Researcher: What surface of the target does this binder cover? The target is the catalytic domain of a lytic transglycosylase from Burkholderiaceae, a member of an enzyme family that cuts the sugar strands of bacterial cell walls. The binder is a nanobody, and residues are numbered straight along each chain as shown.
Target sequence: MHACAVGLAIACAASAATPAQANCFDDAAAYQHVNPLILRAIAWQESRNQPGATHANANGSTDYGVMQINSIHLRTLSRYGITRDELMTPCKNIYIAAWQLRRQIVRYGNTWAAVGAYHSATPALRDRYARQIAAILRGWNVLPERRDSGAGIERVSDSRDAQR
Starting nanobody: QVQLQESGGGLVQPGGSLRLSCAASGRIGSDNFFSWFRQAPGKEREFVATAFGFPGFTFYADSVQGRFTVSRDNAKNTVYLQMNSLKPEDTAVYYCAIVDFEYDGEPTIYWGQGTQVTVSS

A model of the two together, with the target as the first chain:
């Protein structure tokens, strides 16, 4: 048993968000009117809370930072000063991700489809991603056990405030 | 419809400071970018600073980093650009812009009228 929890008990705290990073989820969520637990779950799904994460995609794009913002967005955003280097800064990365999630909520409503659309507009990939996020929240004990309905258009719950 | 009015420009000596204001009328969403651009004579308009989100969520051109600070007062519906340690190369017309991203399309940009900043001895 060489899991991080056993051999590196002191180092296992490294997978947790830093204090500055943790505050930014709440600040970004409040500003964009999105659920801060959803943002935290996305950070876990995308990078395990690692602000320096990068991932090269098969189509030649790269995902940057704790929320894995795709480089295709830099064409537009860089005109307003939001560059690759800025995206590797954890709080700025989180704020951009919250803004992107807000845009999906405007499109789909406050629904699990909007959460899945953060990852992909393709319905099968979208709905799978939404189920992954819901599973993370359920593992954190902030969401009821999910029923096997198959529909991806349920409203995102108002079960905030439990784990602040 | 968003309308913008800049103020605070003027003549200042090198090393001096100015504070520009941009008052916005109309409804402004939390998902809008507030940006400052500038245009010197004979040059293309260039990015200066963006304010997005609540405090410290700001972006700057390399040429102004550490000298300029962009901020927003939501109660007054106003965006500010504090310009310190001004240099002659900061001389330009400064434009405030609000950038509203549409779904899947080009953003809509609302421009102010511009305010002249002149840095000279």

Modeller: It covers a mostly helical patch rich in aromatic and positively charged side chains. Target Tyr80 and Trp99 lie near its middle, with Tyr31, Lys92 and Tyr95 towards one side and Arg79, Arg103 and Arg107 among the basic groups. All three complementarity-determining regions (CDRs) of the nanobody touch it, helped by a few framework residues. Everything here, structures and changes in binding alike, is computed; nothing has been measured.

Researcher: Start with a double mutant: tyrosine in place of Phe57 in CDR2, and tyrosine in place of Phe101 in CDR3. Phe57 touches target Lys92, Tyr95 and Ile96, while Phe101 lies against target Thr76, Leu77, Tyr80, Trp99 and Arg103. What's the likely effect?

Modeller: Likely a loss in binding, so the starting design remains the incumbent. The model doesn't settle on a reliable placement for the mutant, which leaves no new contacts to read. Tyrosine adds a polar hydroxyl to each ring, and that may suit these largely nonpolar contacts poorly. The pair can't be separated.

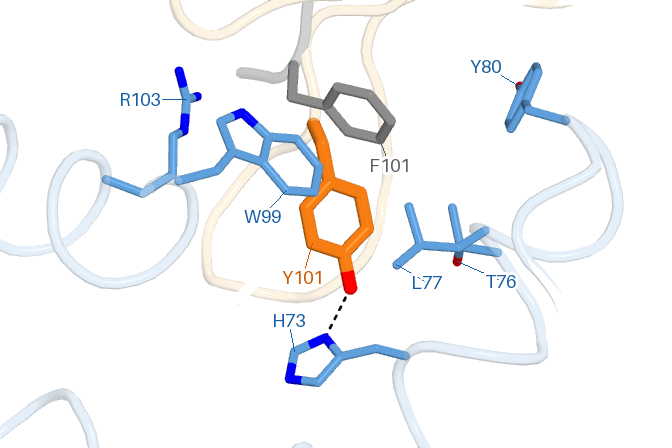
Tyrosine (orange) in place of Phe101 (gray), with target residues including Leu77, Tyr80, Trp99 and Arg103 in blue. Only one of the repeated predictions is pictured each time, with dashes for its possible hydrogen bonds; only those that persist from model to model count as bonds in the text.

Researcher: How does aspartate in place of Gly105, in CDR3, look for binding? The glycine has no steady contact with the target.

Modeller: Promising: binding is predicted to improve, and this mutant becomes the incumbent. Asp105 forms a salt bridge with target Arg103, and the backbone of neighbouring Asp104 now hydrogen-bonds to that same arginine. A negative side chain facing a positive one is the probable reason, and here the substitution stands alone.

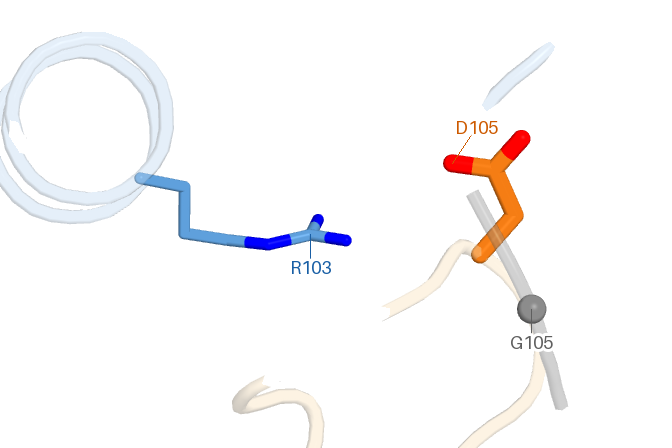
Aspartate in place of Gly105, drawn with target Arg103.

Researcher: Take three substitutions together: aspartate in place of Ser35 in CDR1, and threonine in place of Val99 and tyrosine in place of Phe101, both in CDR3. Ser35 only grazes target Tyr80, Val99 rests on Tyr80, and Phe101 touches target Thr76, Tyr80, Trp99 and Arg103. Would they strengthen how the binder grips the target?

Modeller: No, the grip is predicted to weaken greatly, and the Asp105 design stays the incumbent. The mutant has no dependable modelled pose. All three substitutions bring charge or polarity to the area around Tyr80, which probably favours nonpolar neighbours, but the set doesn't show which one does the harm.

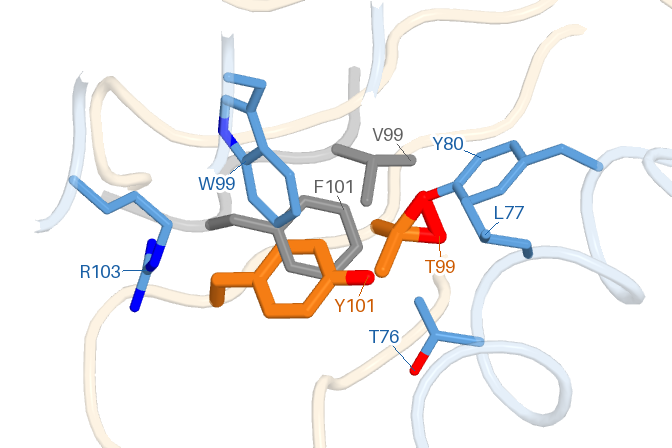
Tyrosine in place of Phe101 and threonine in place of Val99, near target Tyr80, Trp99 and Arg103.

Researcher: What's the likely effect of tryptophan in place of Phe59? This CDR2 phenylalanine touches target Gly81, Ile82, Glu86 and Lys92.

Modeller: Likely a large loss in binding; the incumbent is unchanged. The mutant can't be placed with confidence, so its contacts are unknown. Tryptophan is still aromatic but bulkier, and the extra size may not fit here.

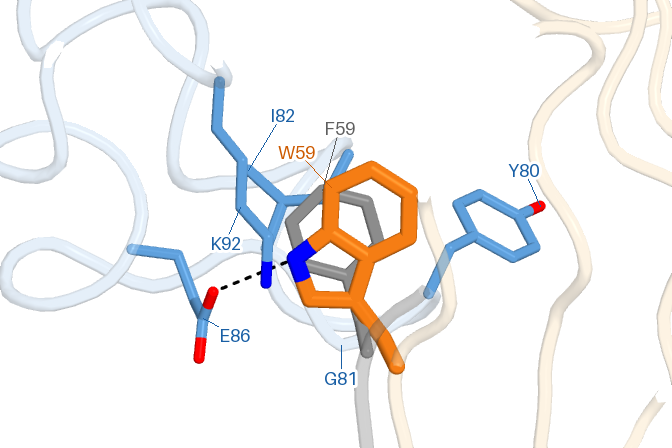
Tryptophan in place of Phe59, beside target Gly81, Ile82, Glu86 and Lys92.

Researcher: How does tyrosine in place of Phe59 look, then? It is much closer in size, and the contacts at stake are the same four.

Modeller: Poor; binding is predicted to deteriorate badly, and the incumbent holds. Again the model gives no trustworthy pose. Since tyrosine differs from phenylalanine only by a hydroxyl, the added polarity is the likely problem.

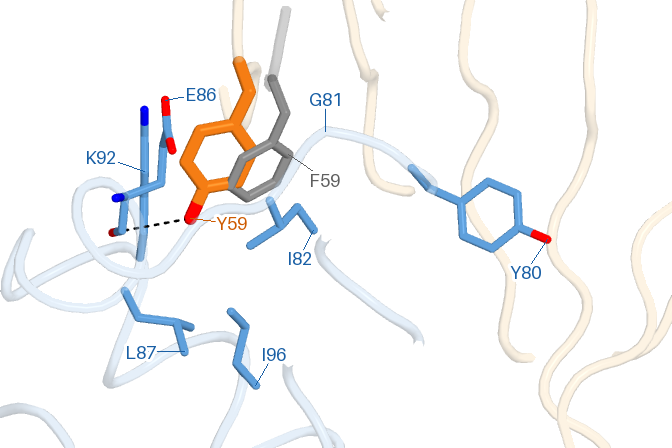
Tyrosine in place of Phe59, with target residues including Ile82, Glu86, Lys92 and Ile96.

Researcher: Would threonine in place of Ser30, in CDR1, together with leucine in place of Phe52, in CDR2, strengthen the grip? Ser30 sits against target Tyr31, and Phe52 against target Tyr95, Ile96 and Trp99.

Modeller: No, predicted binding stays roughly where it was, and the incumbent is kept. Thr30 still touches Tyr31 and adds a backbone hydrogen bond to target Gln32, while Leu52 makes only slight contact with Tyr95 and Ile96. Elsewhere, the binder's Arg72 gains a hydrogen bond to Tyr31, but Asp105 loses its salt bridge with Arg103 and Phe54 its contact with Tyr95. Gains and losses may simply offset.

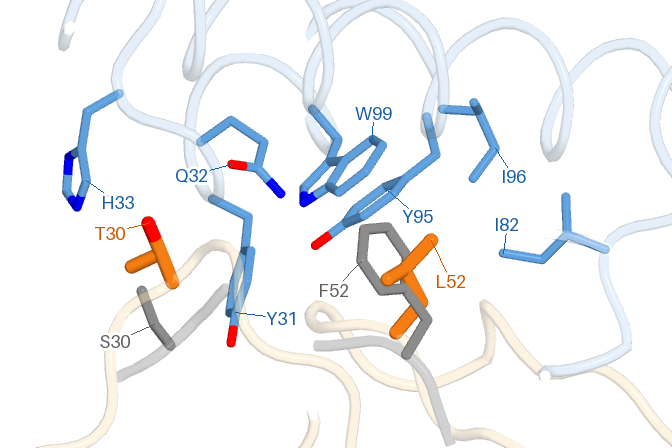
Leucine in place of Phe52 and threonine in place of Ser30, near target Tyr31, Gln32, Tyr95 and Trp99.

Researcher: Consider threonine in place of Asp31 in CDR1, with leucine in place of Phe52 and proline in place of Phe54 in CDR2. Asp31 lies loosely near target Gln32 and Trp99. Phe52 touches Tyr95, Ile96 and Trp99; Phe54 touches target Asp27, Tyr31 and Tyr95, with a backbone hydrogen bond to Tyr95. What's the likely effect?

Modeller: Likely a gain in binding, so all three carry forward in a new incumbent. Thr31 makes a backbone hydrogen bond to Trp99 and touches Trp99, Arg102 and Arg103. Leu52 keeps Tyr95, and Pro54 keeps Tyr31 and Tyr95. Ser30 also gains backbone and side-chain hydrogen bonds to Gln32, though Gly53 loses one to Tyr31. The fuller contact at Thr31 may help, but the three substitutions aren't separated.

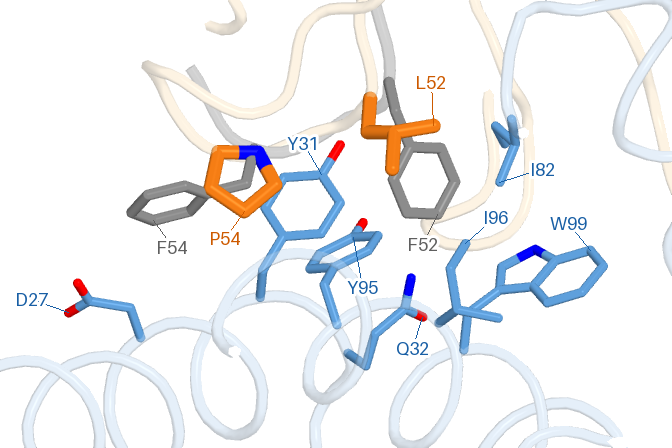
Leucine in place of Phe52 and proline in place of Phe54, around target Tyr31, Tyr95, Ile96 and Trp99.

Researcher: How does asparagine in place of both Phe33, in CDR1, and Gly53, in CDR2, look for binding? Phe33 lies against target Leu77, Tyr80, Ile82 and Trp99; Gly53 has only light contact with Tyr31 and Tyr95.

Modeller: Poor; a large loss is predicted, and the incumbent stands. The mutant's pose is too uncertain to read contacts from. Replacing an aromatic ring with a small polar side chain amid nonpolar neighbours is a plausible cause, although the substitution at Gly53 could contribute.

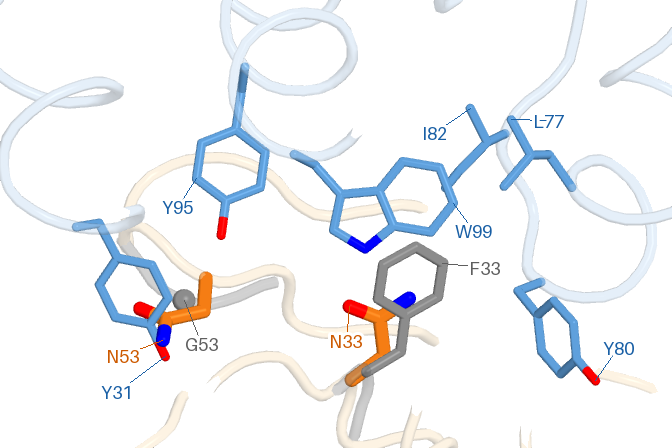
Asparagine in place of Phe33 and Gly53, laid onto the earlier design's pose, with target Tyr31, Leu77, Tyr80 and Trp99 among the residues drawn.

Researcher: Would phenylalanine in place of Leu52, with isoleucine in place of Gly53, strengthen the grip? Both are in CDR2. Leu52 touches target Tyr95, and Gly53 lightly meets Tyr31 and Tyr95.

Modeller: No, binding is expected to stay about level, and the incumbent is retained. Phe52 reaches Ile82, Ile96 and Trp99, and Ile53 meets Tyr31. The binder's Pro55 and Phe57 also gain contacts, with Tyr31 and Ile96. Ser30, however, loses its touch on Tyr31 and both hydrogen bonds to Gln32. Added nonpolar contact may be paid for by that lost polar contact.

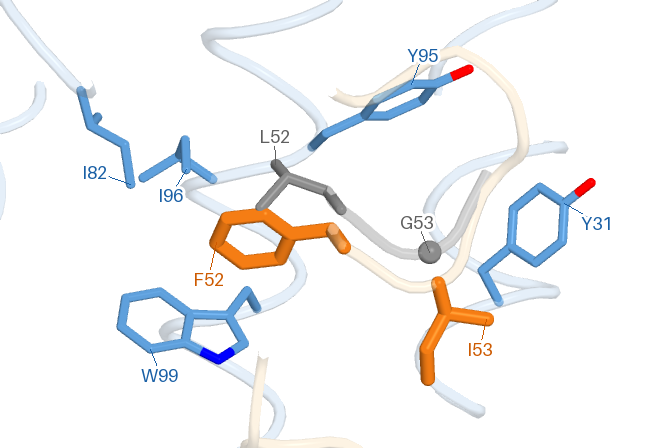
Phenylalanine in place of Leu52 and isoleucine in place of Gly53, near target Tyr31, Ile82, Ile96 and Trp99.

Researcher: What's the likely effect of threonine in place of Ser30 by itself? The serine touches target Tyr31 and Gln32 and hydrogen-bonds to Gln32 through both backbone and side chain.

Modeller: Likely no real change, so the incumbent keeps its serine. Thr30 retains both hydrogen bonds and the contact with Tyr31, while the binder's Pro107 picks up contact with Tyr80. Both side chains are small and carry a hydroxyl, which probably makes them near equivalents.

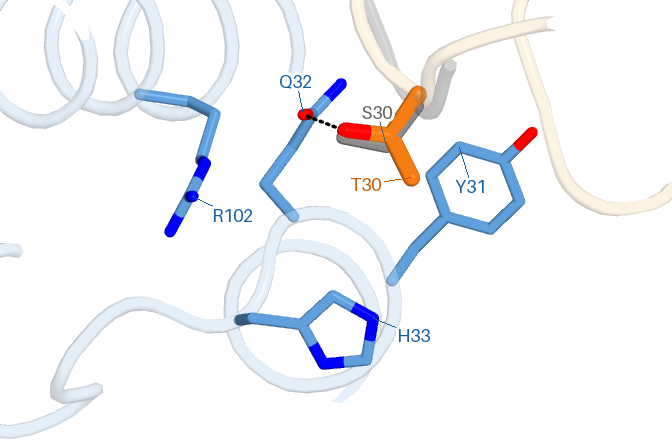
Threonine in place of Ser30, beside target Tyr31 and Gln32.

Researcher: How does threonine in place of Pro54, in CDR2, with proline in place of Phe101, in CDR3, look? Pro54 touches target Tyr31 and Tyr95; Phe101 touches Thr76, Tyr80, Trp99 and Arg103.

Modeller: Poor; binding is predicted to fall sharply, and the incumbent is untouched. Thr54 keeps Tyr31 and hydrogen-bonds to Tyr95, but Pro101 meets only Trp99. The lost aromatic contact at position 101 is the likelier cause, though the pair came together.

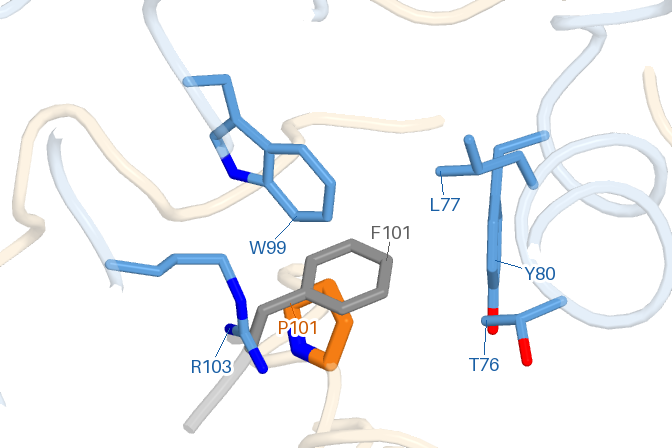
Proline in place of Phe101, with target Thr76, Leu77, Tyr80, Trp99 and Arg103.

Researcher: Would glycine in place of Pro54 and alanine in place of Phe57, both in CDR2, strengthen the grip? Pro54 touches target Tyr31 and Tyr95, and Phe57 touches Cys91, Lys92 and Tyr95.

Modeller: Yes, stronger binding is predicted, and both substitutions enter a new incumbent. Gly54 has only faint contact with Tyr31 and Tyr95, and Ala57 keeps just Tyr95. Pro107 gains Tyr80, while Ser30 loses Tyr31. Overall the contacts shrink, so they don't explain the gain.

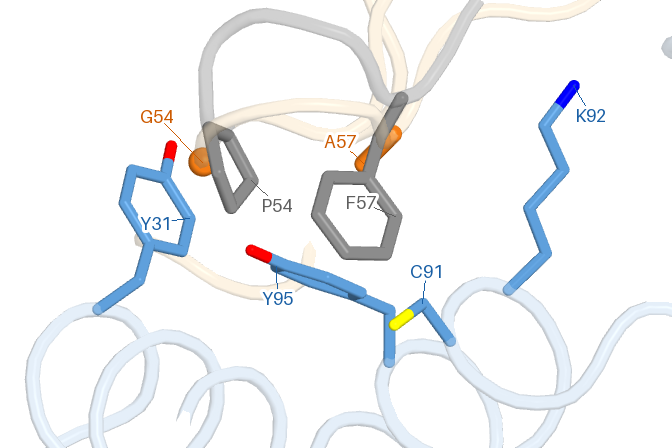
Alanine in place of Phe57 and glycine in place of Pro54, near target Tyr31, Cys91, Lys92 and Tyr95.

Researcher: What's the likely effect of leucine in place of Phe59? In this incumbent the phenylalanine touches target Gly81, Ile82, Glu86, Lys92 and Ile96.

Modeller: Likely a large loss in binding; Phe59 stays in the incumbent. Leu59 keeps every contact but Ile96. Nearby, Leu52 swaps Trp99 for Ile82, and Pro107 loses Tyr80. Leucine is nonpolar but has no aromatic ring, which may be what this spot misses.

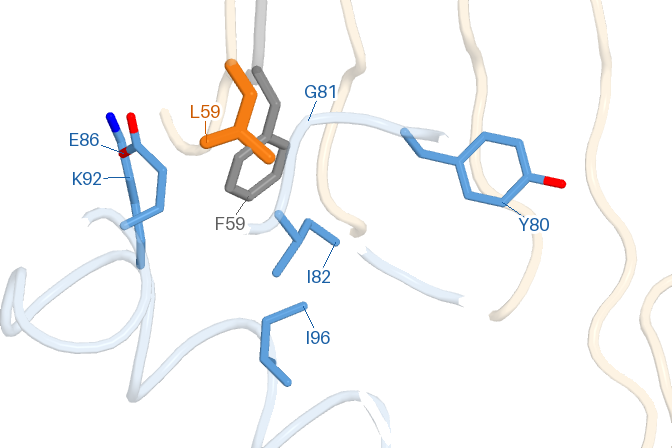
Leucine in place of Phe59, with target Gly81, Ile82, Glu86, Lys92 and Ile96.

Researcher: How does this triple mutant look: alanine in place of Thr58 in CDR2, with aspartate in place of Tyr103 and glutamate in place of Ile109 in CDR3? Thr58 makes a backbone hydrogen bond to target Lys92, Tyr103 touches Val106 and Arg107, and Ile109 brushes Tyr80.

Modeller: Unremarkable, with predicted binding unchanged and the incumbent kept. Ala58 preserves the backbone bond. Asp103 forms a salt bridge with Arg107, and Glu109 forms one with Arg79 plus a hydrogen bond to Tyr80. Arg79 is already paired with the binder's Glu106, so a second acid there may add little.

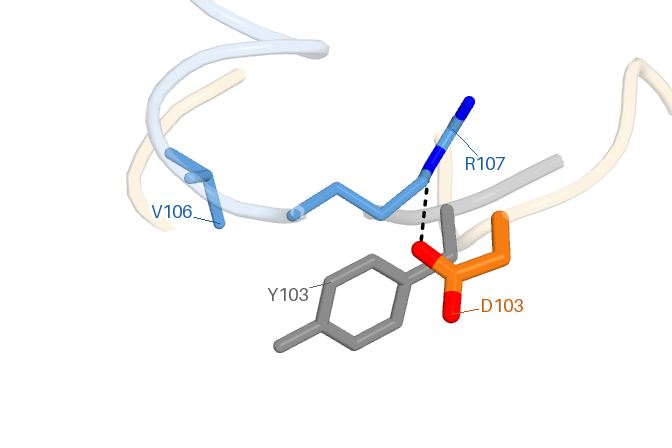
Aspartate in place of Tyr103, beside target Val106 and Arg107.

Researcher: Would threonine in place of Ser30, glutamate in place of Gly56 in CDR2 and glutamate in place of Ile109 strengthen the grip? Ser30 has its two hydrogen bonds to target Gln32, Gly56 lies loosely by Lys92, and Ile109 brushes Tyr80.

Modeller: No, binding is predicted to hold about steady, and the incumbent remains. Glu109 again pairs with Arg79 and hydrogen-bonds to Tyr80, and Glu56 touches Cys91 and Tyr95. But Thr30 loses both bonds to Gln32, and Tyr103 loses Arg107. These changes may cancel out.

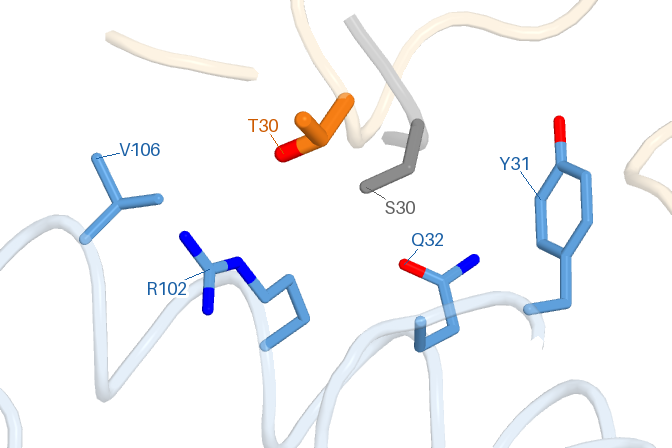
Threonine in place of Ser30, near target Tyr31, Gln32, Arg102 and Val106.

Researcher: Which design is the overall best, and how far has it come?

Modeller: It is the mutant that brought in Gly54 and Ala57, on top of Asp105, Thr31 and Leu52. Its predicted binding is far better than the starting design's, and its modelled interface is confident.
Best design: QVQLQESGGGLVQPGGSLRLSCAASGRIGSTNFFSWFRQAPGKEREFVATALGGPGATFYADSVQGRFTVSRDNAKNTVYLQMNSLKPEDTAVYYCAIVDFEYDDEPTIYWGQGTQVTVSS

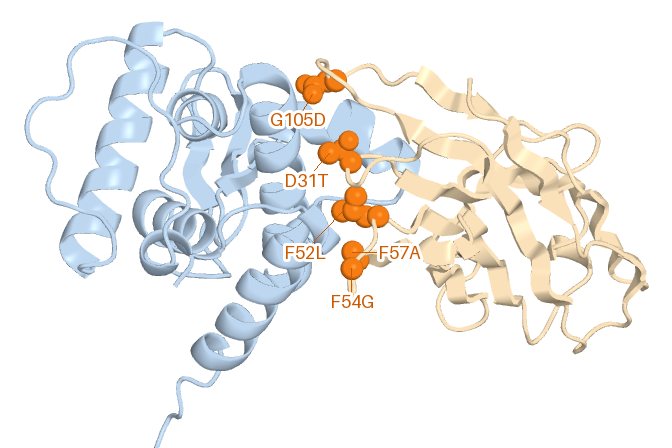
The whole final complex, target pale blue and binder pale orange, with the side chains that differ from the start as orange spheres.

Researcher: So what does this target want from a binder?

Modeller: Above all, the predictions favor phenylalanine at position 59, against target Ile82 and Lys92. Tryptophan, tyrosine and leucine each fail there on their own, so size, polarity and aromaticity all seem to matter. Phenylalanine also looks best at 101, by Tyr80 and Trp99, and at 33, though every substitution at those two came with others.

Near Arg103, an acid at 105 is favored, and that one was tested alone. More acid isn't automatically better: glutamate at 109 forms a salt bridge with Arg79 yet appears only in mutants with no net gain.

Other positions are more forgiving. Serine and threonine look equivalent at 30, and leucine and phenylalanine seem similar at 52, though 52 never changes alone. Small residues at 54 and 57 are favored as a pair, and threonine at 31 arrived in a winning set, so their separate shares are unknown.

What to avoid, then, is polar or undersized replacements for the phenylalanines around Tyr80 and Trp99, and judging a substitution by its number of contacts alone.